# Fitting a nanobody to a helical face of a DUF3310 protein

How does a binder cover an oily patch with positive charges right beside it? Hydrocarbon side chains favor burial, while charged groups need water or a partner. Our target, a DUF3310 domain-containing protein from Mycolicibacter, poses this problem on a mostly helical surface where leucines, isoleucines and a phenylalanine share space with two arginines.

Here is the target: MSADMVNHPPHYGSHPSGIECIEITELCSFTLGNAIKYIWRAWDKGNLDEDLDKARWYLRRTAANGCASAPPFKAQQLLITAVTSDGNGRRAGLLSLIRIGRPLAASDLITDMIGNDR

And here is the starting nanobody: QVQLVESGGGLVQAGDSLRLSCAASGRTSSIYLMGWFRQAPGKERERVASIIPSVNFTDYADSVKGRFTISRDNAKRTLYLQMNTLKPEDTAVYYCAAETTSLVLYWGQGTQVTVSS

Computed backbone of the complex, before any changes:
């Protein structure tokens, strides 16, 4: 199967697309990459609310920094593949909002899912 | 090689409802994202609503949230925009758009919506 089984043990939930999170986040700004990372893993480890809360913080930071609102083109292509293969509609929705440059809309969707900040 | 044809536009009064349709034909299997855009005279084209058909995820511009609903009938390959509580500010040409997994963007010809006060 994959040559990466030794370095990526099965207890990490792989994305249905076969794409690894790092392939996307390494192309992104620090804050946007972290937001994607926490969304990517949120359903995998039983830490959903905590991971989405962290993603929301990074999405708000991305919007506040004046950074490019959308990921670079190559990251956008990988995100399209991830979104179209994802049976998890909430994760796909969050990733799609990020792809089209809507980090605050993604932050608002997280609030709808897990409630307001403390 | 996707063709999009909008219909359902017209002249209505403030507070009325209107339903736009967009029929998609051609090689539609690669479409991953569809949406409605609008352009008022003297303004830039703006996104109104979008949908990811494979997961039925929808998103709306703030100006239309709670009033407009995007939906899709997969069997008929038709995209809809239900527009409720219309305002004069909603007056525009409305365009259907589809983006493929190859990042090719297709547009319809547009349908005029005019909301009188």
């Amino acid at each position: 199967m994959s040559a990466d089984m030794v370095n990526h043990p099965p207890h990490y939930g792989s994305h249905p697309s076969g794409i690894e999170c790092i392939e996307i986040t390494e192309l992104c700004s620090f804050t946007l990459g972290n937001a994607i990372k926490y969304i990517w893993r949120a359903w995998d480890k039983g830490n959903l609310d905590e991971d989405l809360d962290k993603a929301r913080w990074y999405l708000r930071r991305t919007a506040a920094n004046g950074c490019a609102s959308a990921p670079p083109f190559k990251a956008q292509q990988l995100l399209i593949t991830a979104v179209t293969s994802d049976g998890n509609g909430r994760r796909a929705g969050l990733l799609s909002l990020i792809r089209i440059g809507r980090p605050l809309a993604a932050s608002d969707l997280i609030t709808d899912m897990i409630g307001n900040d403390r | 090689q996707v063709q999009l044809v909008e219909s359902g536009g017209g002249l209505v009064q403030a507070g009325d409802s209107l339903r736009l349709s967009c029929a998609a034909s051609g090689r539609t299997s690669s479409i991953y994202l569809m949406g409605w855009f609008r352009q008022a005279p003297g303004k830039e084209r703006e996104r109104v609503a979008s949908i990811i058909p494979s997961v039925n995820f929808t998103d709306y511009a703030d100006s239309v949230k709670g009033r407009f609903t995007i939906s899709r009938d997969n069997a008929k390959r038709t995209l809809y925009l239900q527009m409720n509580t219309l305002k004069p500010e909603d007056t525009a040409v409305y365009y259907c758009a589809a983006e493929t997994t190859s990042l090719v963007l297709y547009w319809g010809q547009g349908t005029q919506v005019t909301v009188s006060s």

Residues are numbered sequentially along each chain, without an antibody numbering scheme. Nothing has been assayed: all structures and effects on binding are a model's predictions.

At the outset, the binder's CDR1 loop meets target Ile80, Thr84 and Arg99, CDR2 lies along the helix from Gly89 to Leu97, and CDR3 covers Phe73, Gln77 and Ile80. Binder Glu99 forms a salt bridge with target Arg99. Binder Asp59 forms another with target Arg102, which also lies near the like charge of Arg47 in the nanobody framework.

We compare each mutant with the best design so far, the reference, beginning with this one. Mutations are always in the binder.

## 1. V55L/L103I

Val55 in CDR2 rests on target Gly89 and Ala92, and Leu103 in CDR3 on Phe73, Gln77 and Ile80. With both replaced, the modelled interface improves, and this mutant becomes the reference.

Ile103 adds target Gln76, while Leu55 keeps only Ala92. Binder Tyr32 moves its hydrogen bond from target Arg99 to Ser96 and gains Val83, which binder Ile52 loses. Isoleucine, branching nearer the backbone, may fit the helix better, but either mutation could be responsible.

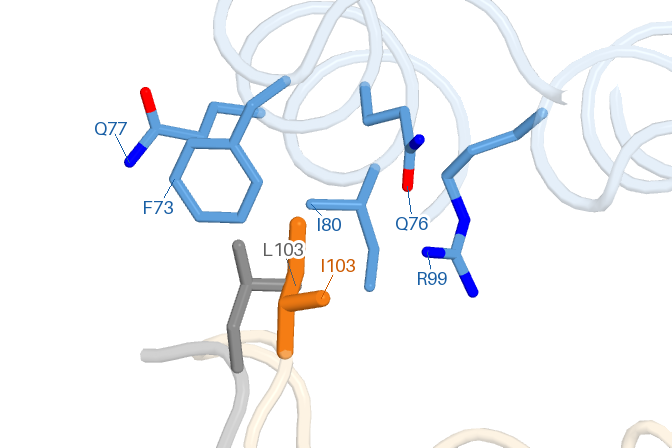
L103I, with the old side chain gray, the new one orange, and target Phe73, Gln76, Gln77 and Ile80 blue. Throughout, dashed lines are the polar contacts of just the one model drawn; the text follows the consensus of the predictions, so the two can differ.

## 2. Y32M/L55V/I103L

Now we undo both mutations and put methionine in place of CDR1's Tyr32, which touches target Ile80, Val83 and Thr84 and hydrogen-bonds to Ser96. Predicted affinity decreases sharply.

The model cannot place this binder reliably, so we have no new contacts to read. Only Met32 distinguishes it from the starting design, which suggests that this flexible chain substitutes poorly for the ring.

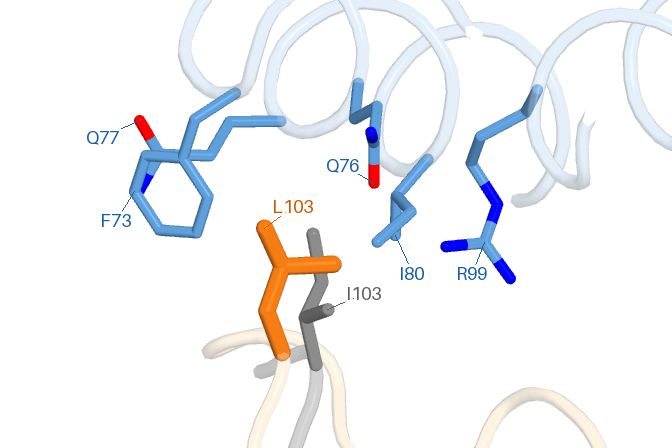
I103L beside target Phe73, Gln76, Gln77 and Ile80.

## 3. Y32I/T100N

Tyr32, with those same partners, becomes isoleucine, and Thr100, which grazes target Ile80, becomes asparagine. The predicted effect is strongly negative.

No dependable pose emerges. The cost might lie in the more polar asparagine in CDR3 or in the combination, and we cannot separate the two mutations here.

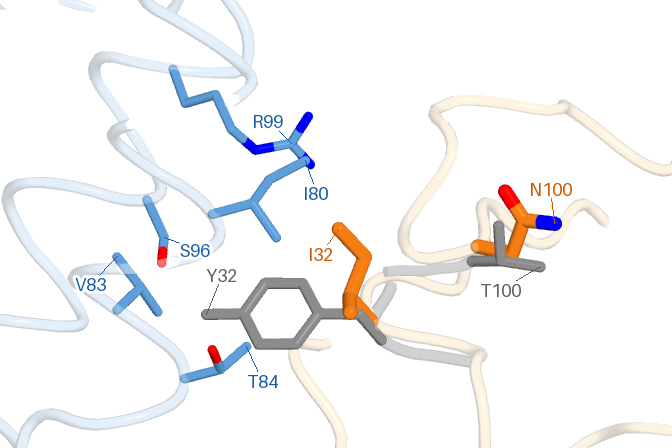
Y32I/T100N near target Ile80, Val83, Thr84 and Ser96.

## 4. I52M/D59E/I103L

Ile52 only brushes target Ser96, Asp59 touches Leu97 and pairs with Arg102, and Ile103 covers the Phe73 patch. Each gets a close chemical relative, and the modelled interface deteriorates badly.

The binder's position is now uncertain. Glutamate keeps the charge but adds a methylene, so salt bridge geometry is one suspect, alongside two reshaped hydrophobic side chains.

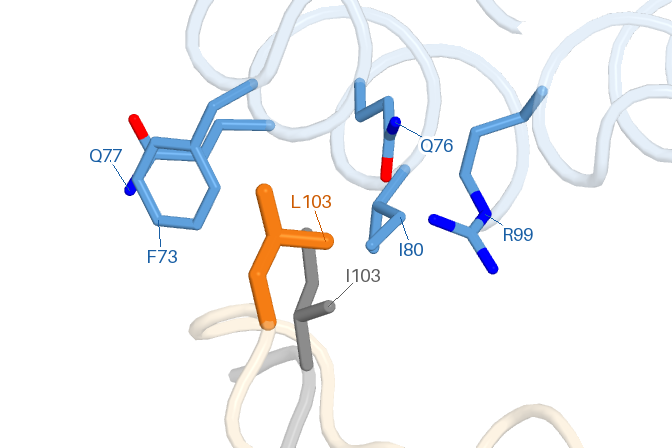
I103L against target Phe73, Gln76, Gln77 and Ile80.

## 5. Y32L/L33S/L55N

Tyr32 lies on the target's Ile80 helix, Leu33 skims target Arg99 and Ile100, and Leu55 meets Ala92. Replacing all three brings a large decrease in predicted affinity.

We get no reliable complex. Serine and asparagine are costlier to remove from water than leucine, which plausibly matters beside nonpolar surface.

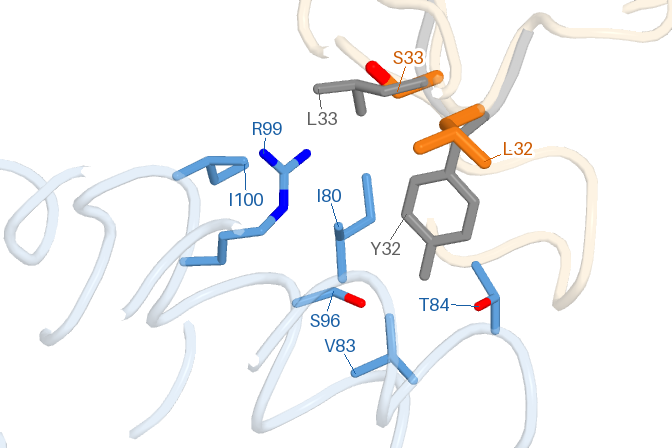
Y32L/L33S overlaid on the reference pose, with target Ile80, Arg99 and Ile100.

## 6. Y32F/E99D

Consider two small subtractions: Tyr32 loses the hydroxyl that bonds to target Ser96, and binder Glu99, paired with target Arg99, loses one carbon. The modelled interface deteriorates severely.

The pose is unresolved. Aspartate may fall short of the arginine just as the hydrogen bond disappears, weakening two polar links at once.

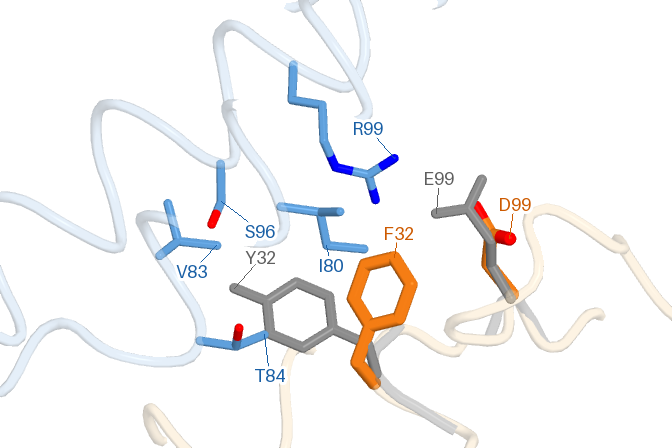
Y32F/E99D on the reference pose, near target Ile80, Ser96 and Arg99.

## 7. Y32I/P53T/F57I

Isoleucine again replaces Tyr32 against target Ile80, Val83, Thr84 and Ser96. In CDR2, we also change Pro53, which has no steady partner, and Phe57, which lies on target Leu97 and Leu109. Predicted affinity increases, and we carry all three forward.

Ile32 holds only target Ile80, Ile57 sits on Gly93 and Leu97, and Thr53 makes no lasting contact. But look at the neighbors. Binder Leu33 now packs against target Ile100, and binder Ile52 against Ser96 and Leu97, although Asp59 lets go of Leu97. Perhaps smaller side chains, or a backbone freed from proline, let the loops settle closer. Y32I also appears in mutant 3, so its value may depend on its company.

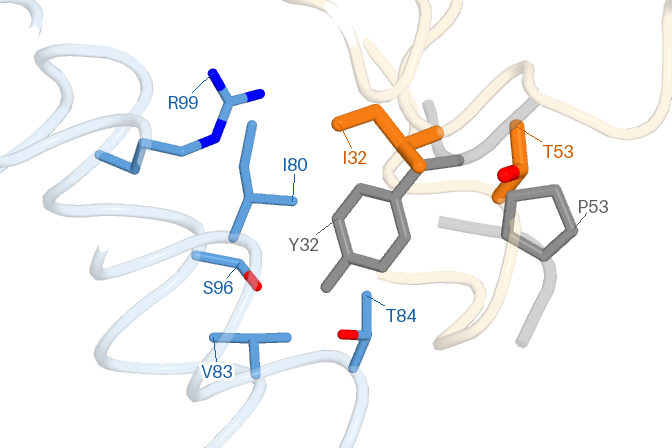
Y32I/P53T with target Ile80, Val83, Thr84 and Ser96.

## 8. L33V/I52D/D59L

In our new reference, Leu33 touches target Ile100, Ile52 covers Ser96 and Leu97, and Asp59 pairs with Arg102. Mutating them has a strongly negative predicted effect.

No convincing pose remains. The chemistry seems reversed, with an acid facing the target's leucine and a hydrocarbon facing its arginine.

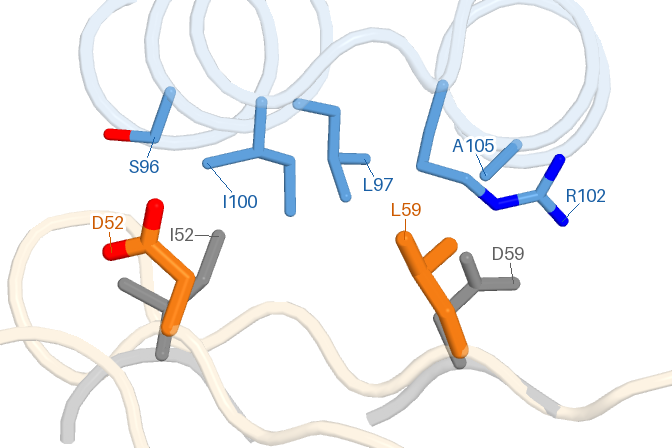
I52D/D59L on the reference pose, beside target Ser96, Leu97 and Arg102.

## 9. I32L/L33I

What if two neighbors trade identities? Ile32 contacts target Ile80, and Leu33 contacts target Ile100. After the swap, predicted affinity decreases steeply.

The model finds no settled arrangement. These isomers have the same size and similar hydrophobicity, so the position of the branch probably matters, through packing or loop shape.

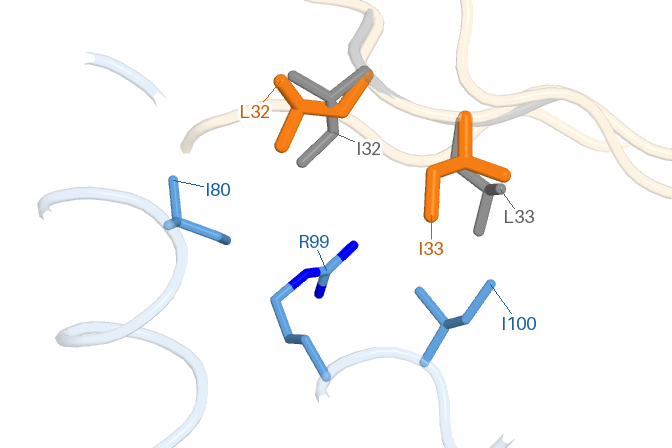
I32L/L33I superposed on the reference, with target Ile80, Arg99 and Ile100.

## 10. S50Y/I52P/I103L

Ser50 has no stable target contact, whereas Ile52 lies on target Ser96 and Leu97, and Ile103 on the Phe73 patch. Here the modelled interface deteriorates greatly.

Without a trustworthy pose, we can only infer that proline distorts CDR2 or that tyrosine crowds it.

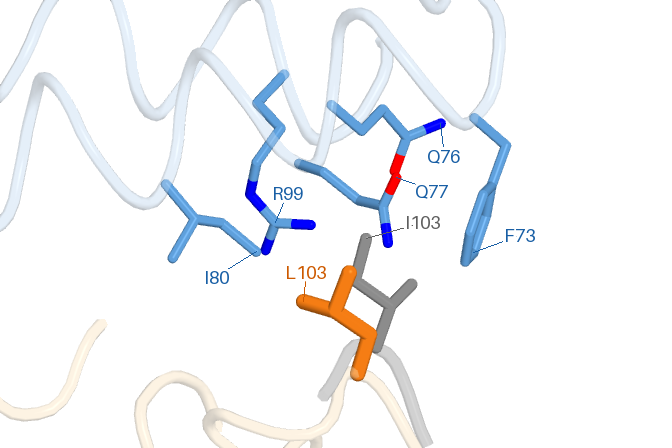
I103L on the reference pose, facing target Phe73, Gln76, Gln77 and Ile80.

## 11. L55V/I57F

Leu55, on target Ala92, and Ile57, on target Gly93 and Leu97, both return to their starting identities. The predicted effect is large and negative.

The binder has no clear placement. Both residues make contacts in the starting design, so they may simply be mismatched with the loops as since remodelled.

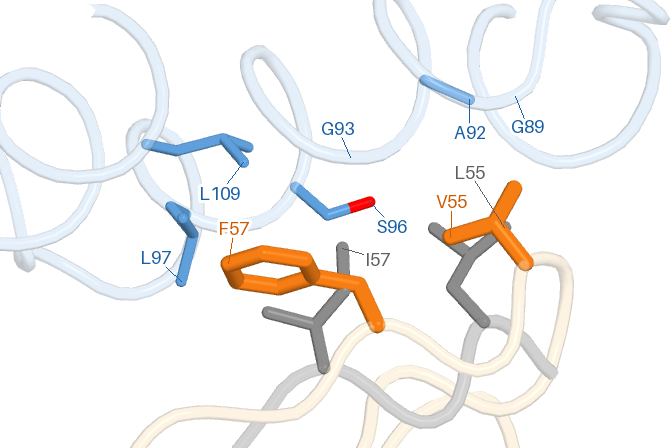
L55V/I57F along target Ala92, Gly93, Leu97 and Leu109.

## 12. I52V/L55M/E99G

We shorten Ile52 over target Ser96 and Leu97, change Leu55 over Ala92, and strip binder Glu99 of the side chain that reaches target Arg99. Predicted affinity decreases markedly.

The docking is uncertain. Losing the salt bridge is a likely contributor, and glycine may also loosen CDR3.

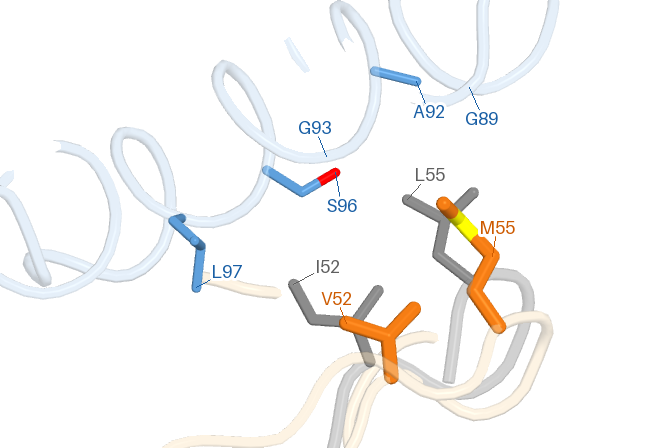
I52V/L55M overlaid on the reference, near target Ala92, Ser96 and Leu97.

## 13. I52V/I57V

Ile52 and Ile57 share target Leu97 and touch Ser96 and Gly93, respectively. Each loses one carbon, and the modelled interface deteriorates sharply.

No firm pose survives. Valine keeps isoleucine's branching, so the likely problem is reach, since the target's glycine has no side chain to fill a gap.

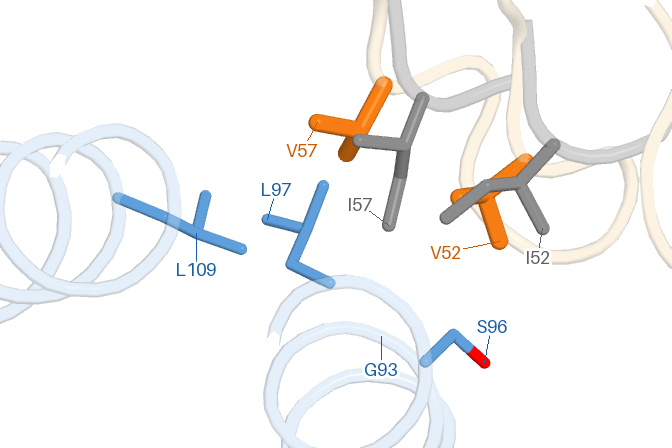
I52V/I57V beside target Gly93, Ser96 and Leu97.

## 14. I57G/I103Q

Ile57 covers target Gly93 and Leu97, while Ile103 spans Phe73, Gln76, Gln77 and Ile80. With glycine and glutamine in their places, the predicted effect is heavily negative.

The model cannot settle on a complex, probably because two separate hydrophobic patches lose their partners together.

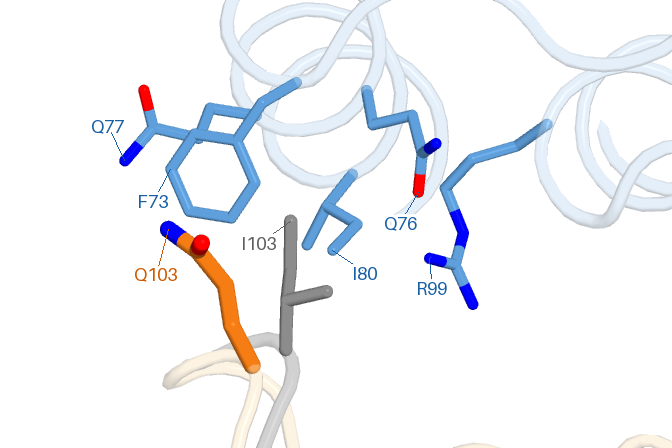
I103Q on the reference pose, among target Phe73, Gln76, Gln77 and Ile80.

## 15. I52K/L55W/I57Y

Ile52, Leu55 and Ile57 line the target helix from Ala92 to Leu97. In come a lysine and two aromatics, and predicted affinity decreases greatly.

No pose is well supported. The rings may be too bulky, and lysine would bring positive charge to a leucine on a face already carrying arginines.

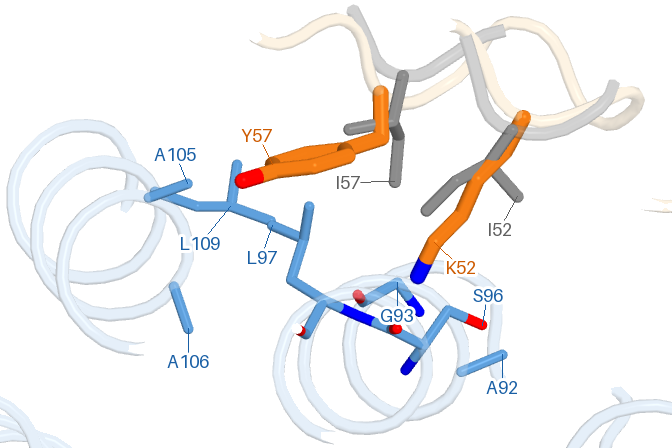
I52K/I57Y superposed on the reference, with target Gly93, Ser96, Leu97 and Leu109.

## 16. I57T/E99Q/I103F

Ile57 meets target Gly93 and Leu97, binder Glu99 pairs with target Arg99, and Ile103 sits by Phe73. Changing them produces a severe deterioration of the modelled interface.

New contacts cannot be assigned. Neutral glutamine cannot form a salt bridge, though threonine's polarity or phenylalanine's bulk could matter as much.

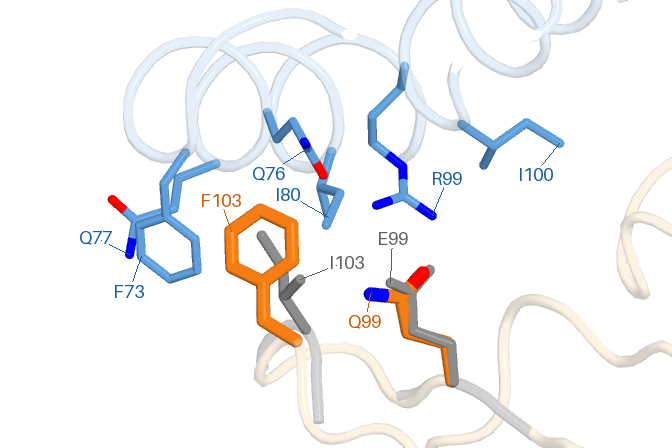
E99Q/I103F on the reference pose, near target Phe73, Ile80 and Arg99.

## 17. L55Q/I57N

Amides replace Leu55, on target Ala92, and Ile57, on target Gly93 and Leu97. Predicted affinity decreases by a wide margin.

The binder's location is doubtful. Because the sizes change only modestly, polarity is the likelier cause: those target residues offer no side-chain hydrogen bonds.

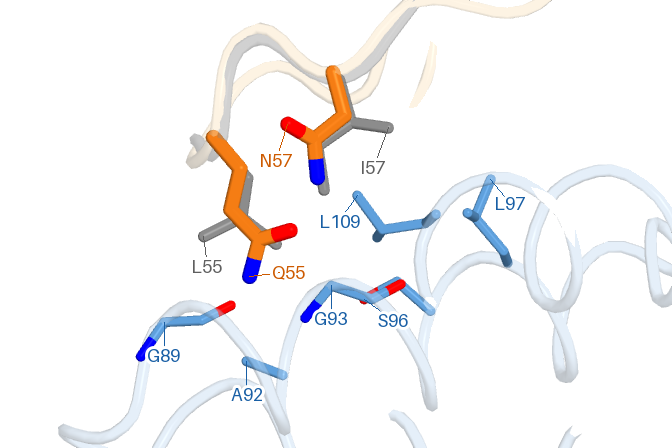
L55Q/I57N overlaid on the reference, along target Ala92, Gly93 and Leu97.

## 18. S30N/L105M

Neither Ser30 in CDR1 nor Leu105 in CDR3 touches the target consistently. The predicted effect of replacing them is positive, and this mutant becomes the reference.

Asn30 and Met105 make no steady contact either, so the contacts leave this gain unexplained.

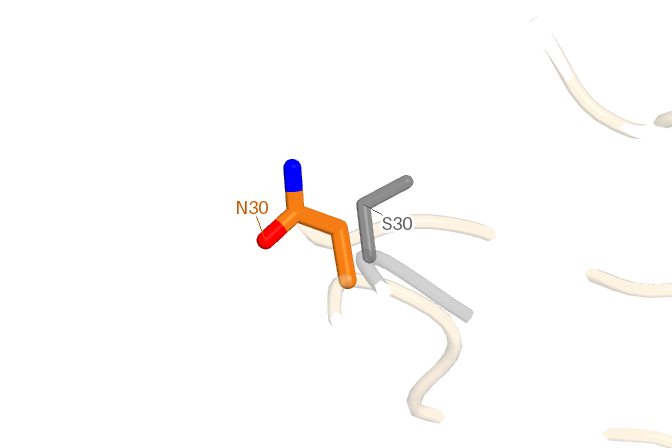
S30N, with no target residue near enough to draw.

## 19. L33Y/L55F/D59E

Leu33 rests on target Ile100, Leu55 on Ala92, and Asp59 both packs and pairs with Arg102. All three grow, and the modelled interface deteriorates drastically.

With no credible pose, our best guess is overcrowding where the shorter side chains already reach. The reference stands.

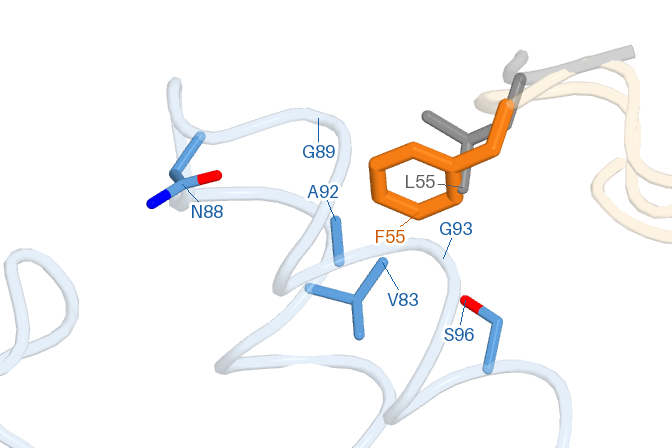
L55F on the reference pose, beside target Gly89, Ala92 and Gly93.

## What this target asks of a binder

The best design overall is mutant 18: QVQLVESGGGLVQAGDSLRLSCAASGRTSNIILMGWFRQAPGKERERVASIITSLNITDYADSVKGRFTISRDNAKRTLYLQMNTLKPEDTAVYYCAAETTSIVMYWGQGTQVTVSS

It carries S30N/Y32I/P53T/V55L/F57I/L103I/L105M. Its predicted binding is far better than the starting design's, although confidence in the modelled interface is only moderate.

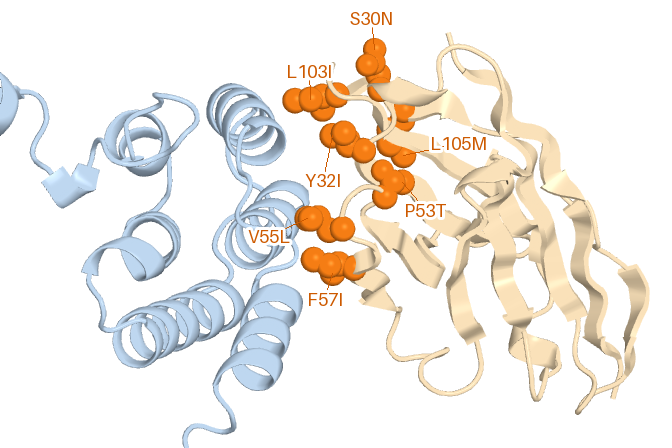
The final complex, with the target pale blue, the binder pale orange, and side chains that differ from the start as orange spheres.

The predictions favor branched aliphatic side chains of quite particular shape. Binder Ile103 covers target Phe73, Gln76, Gln77 and Ile80, with binder Ile32 and Thr101 also on Ile80. Binder Leu33 meets target Ile100, and binder Ile52, Leu55 and Ile57 follow the target helix across Ala92, Gly93, Ser96 and Leu97. They also favor keeping an acid for each target arginine: Asp59 for Arg102 and Glu99 for Arg99.

They disfavor combinations that make these hydrophobic positions polar, shorten the CDR2 isoleucines, add aromatic bulk, or resize or neutralize the acids. Since every mutant changes several residues, each single-position preference remains an inference. Taken together, the predictions point to closely fitted hydrocarbon over the helices, with a carboxylate within reach of each arginine.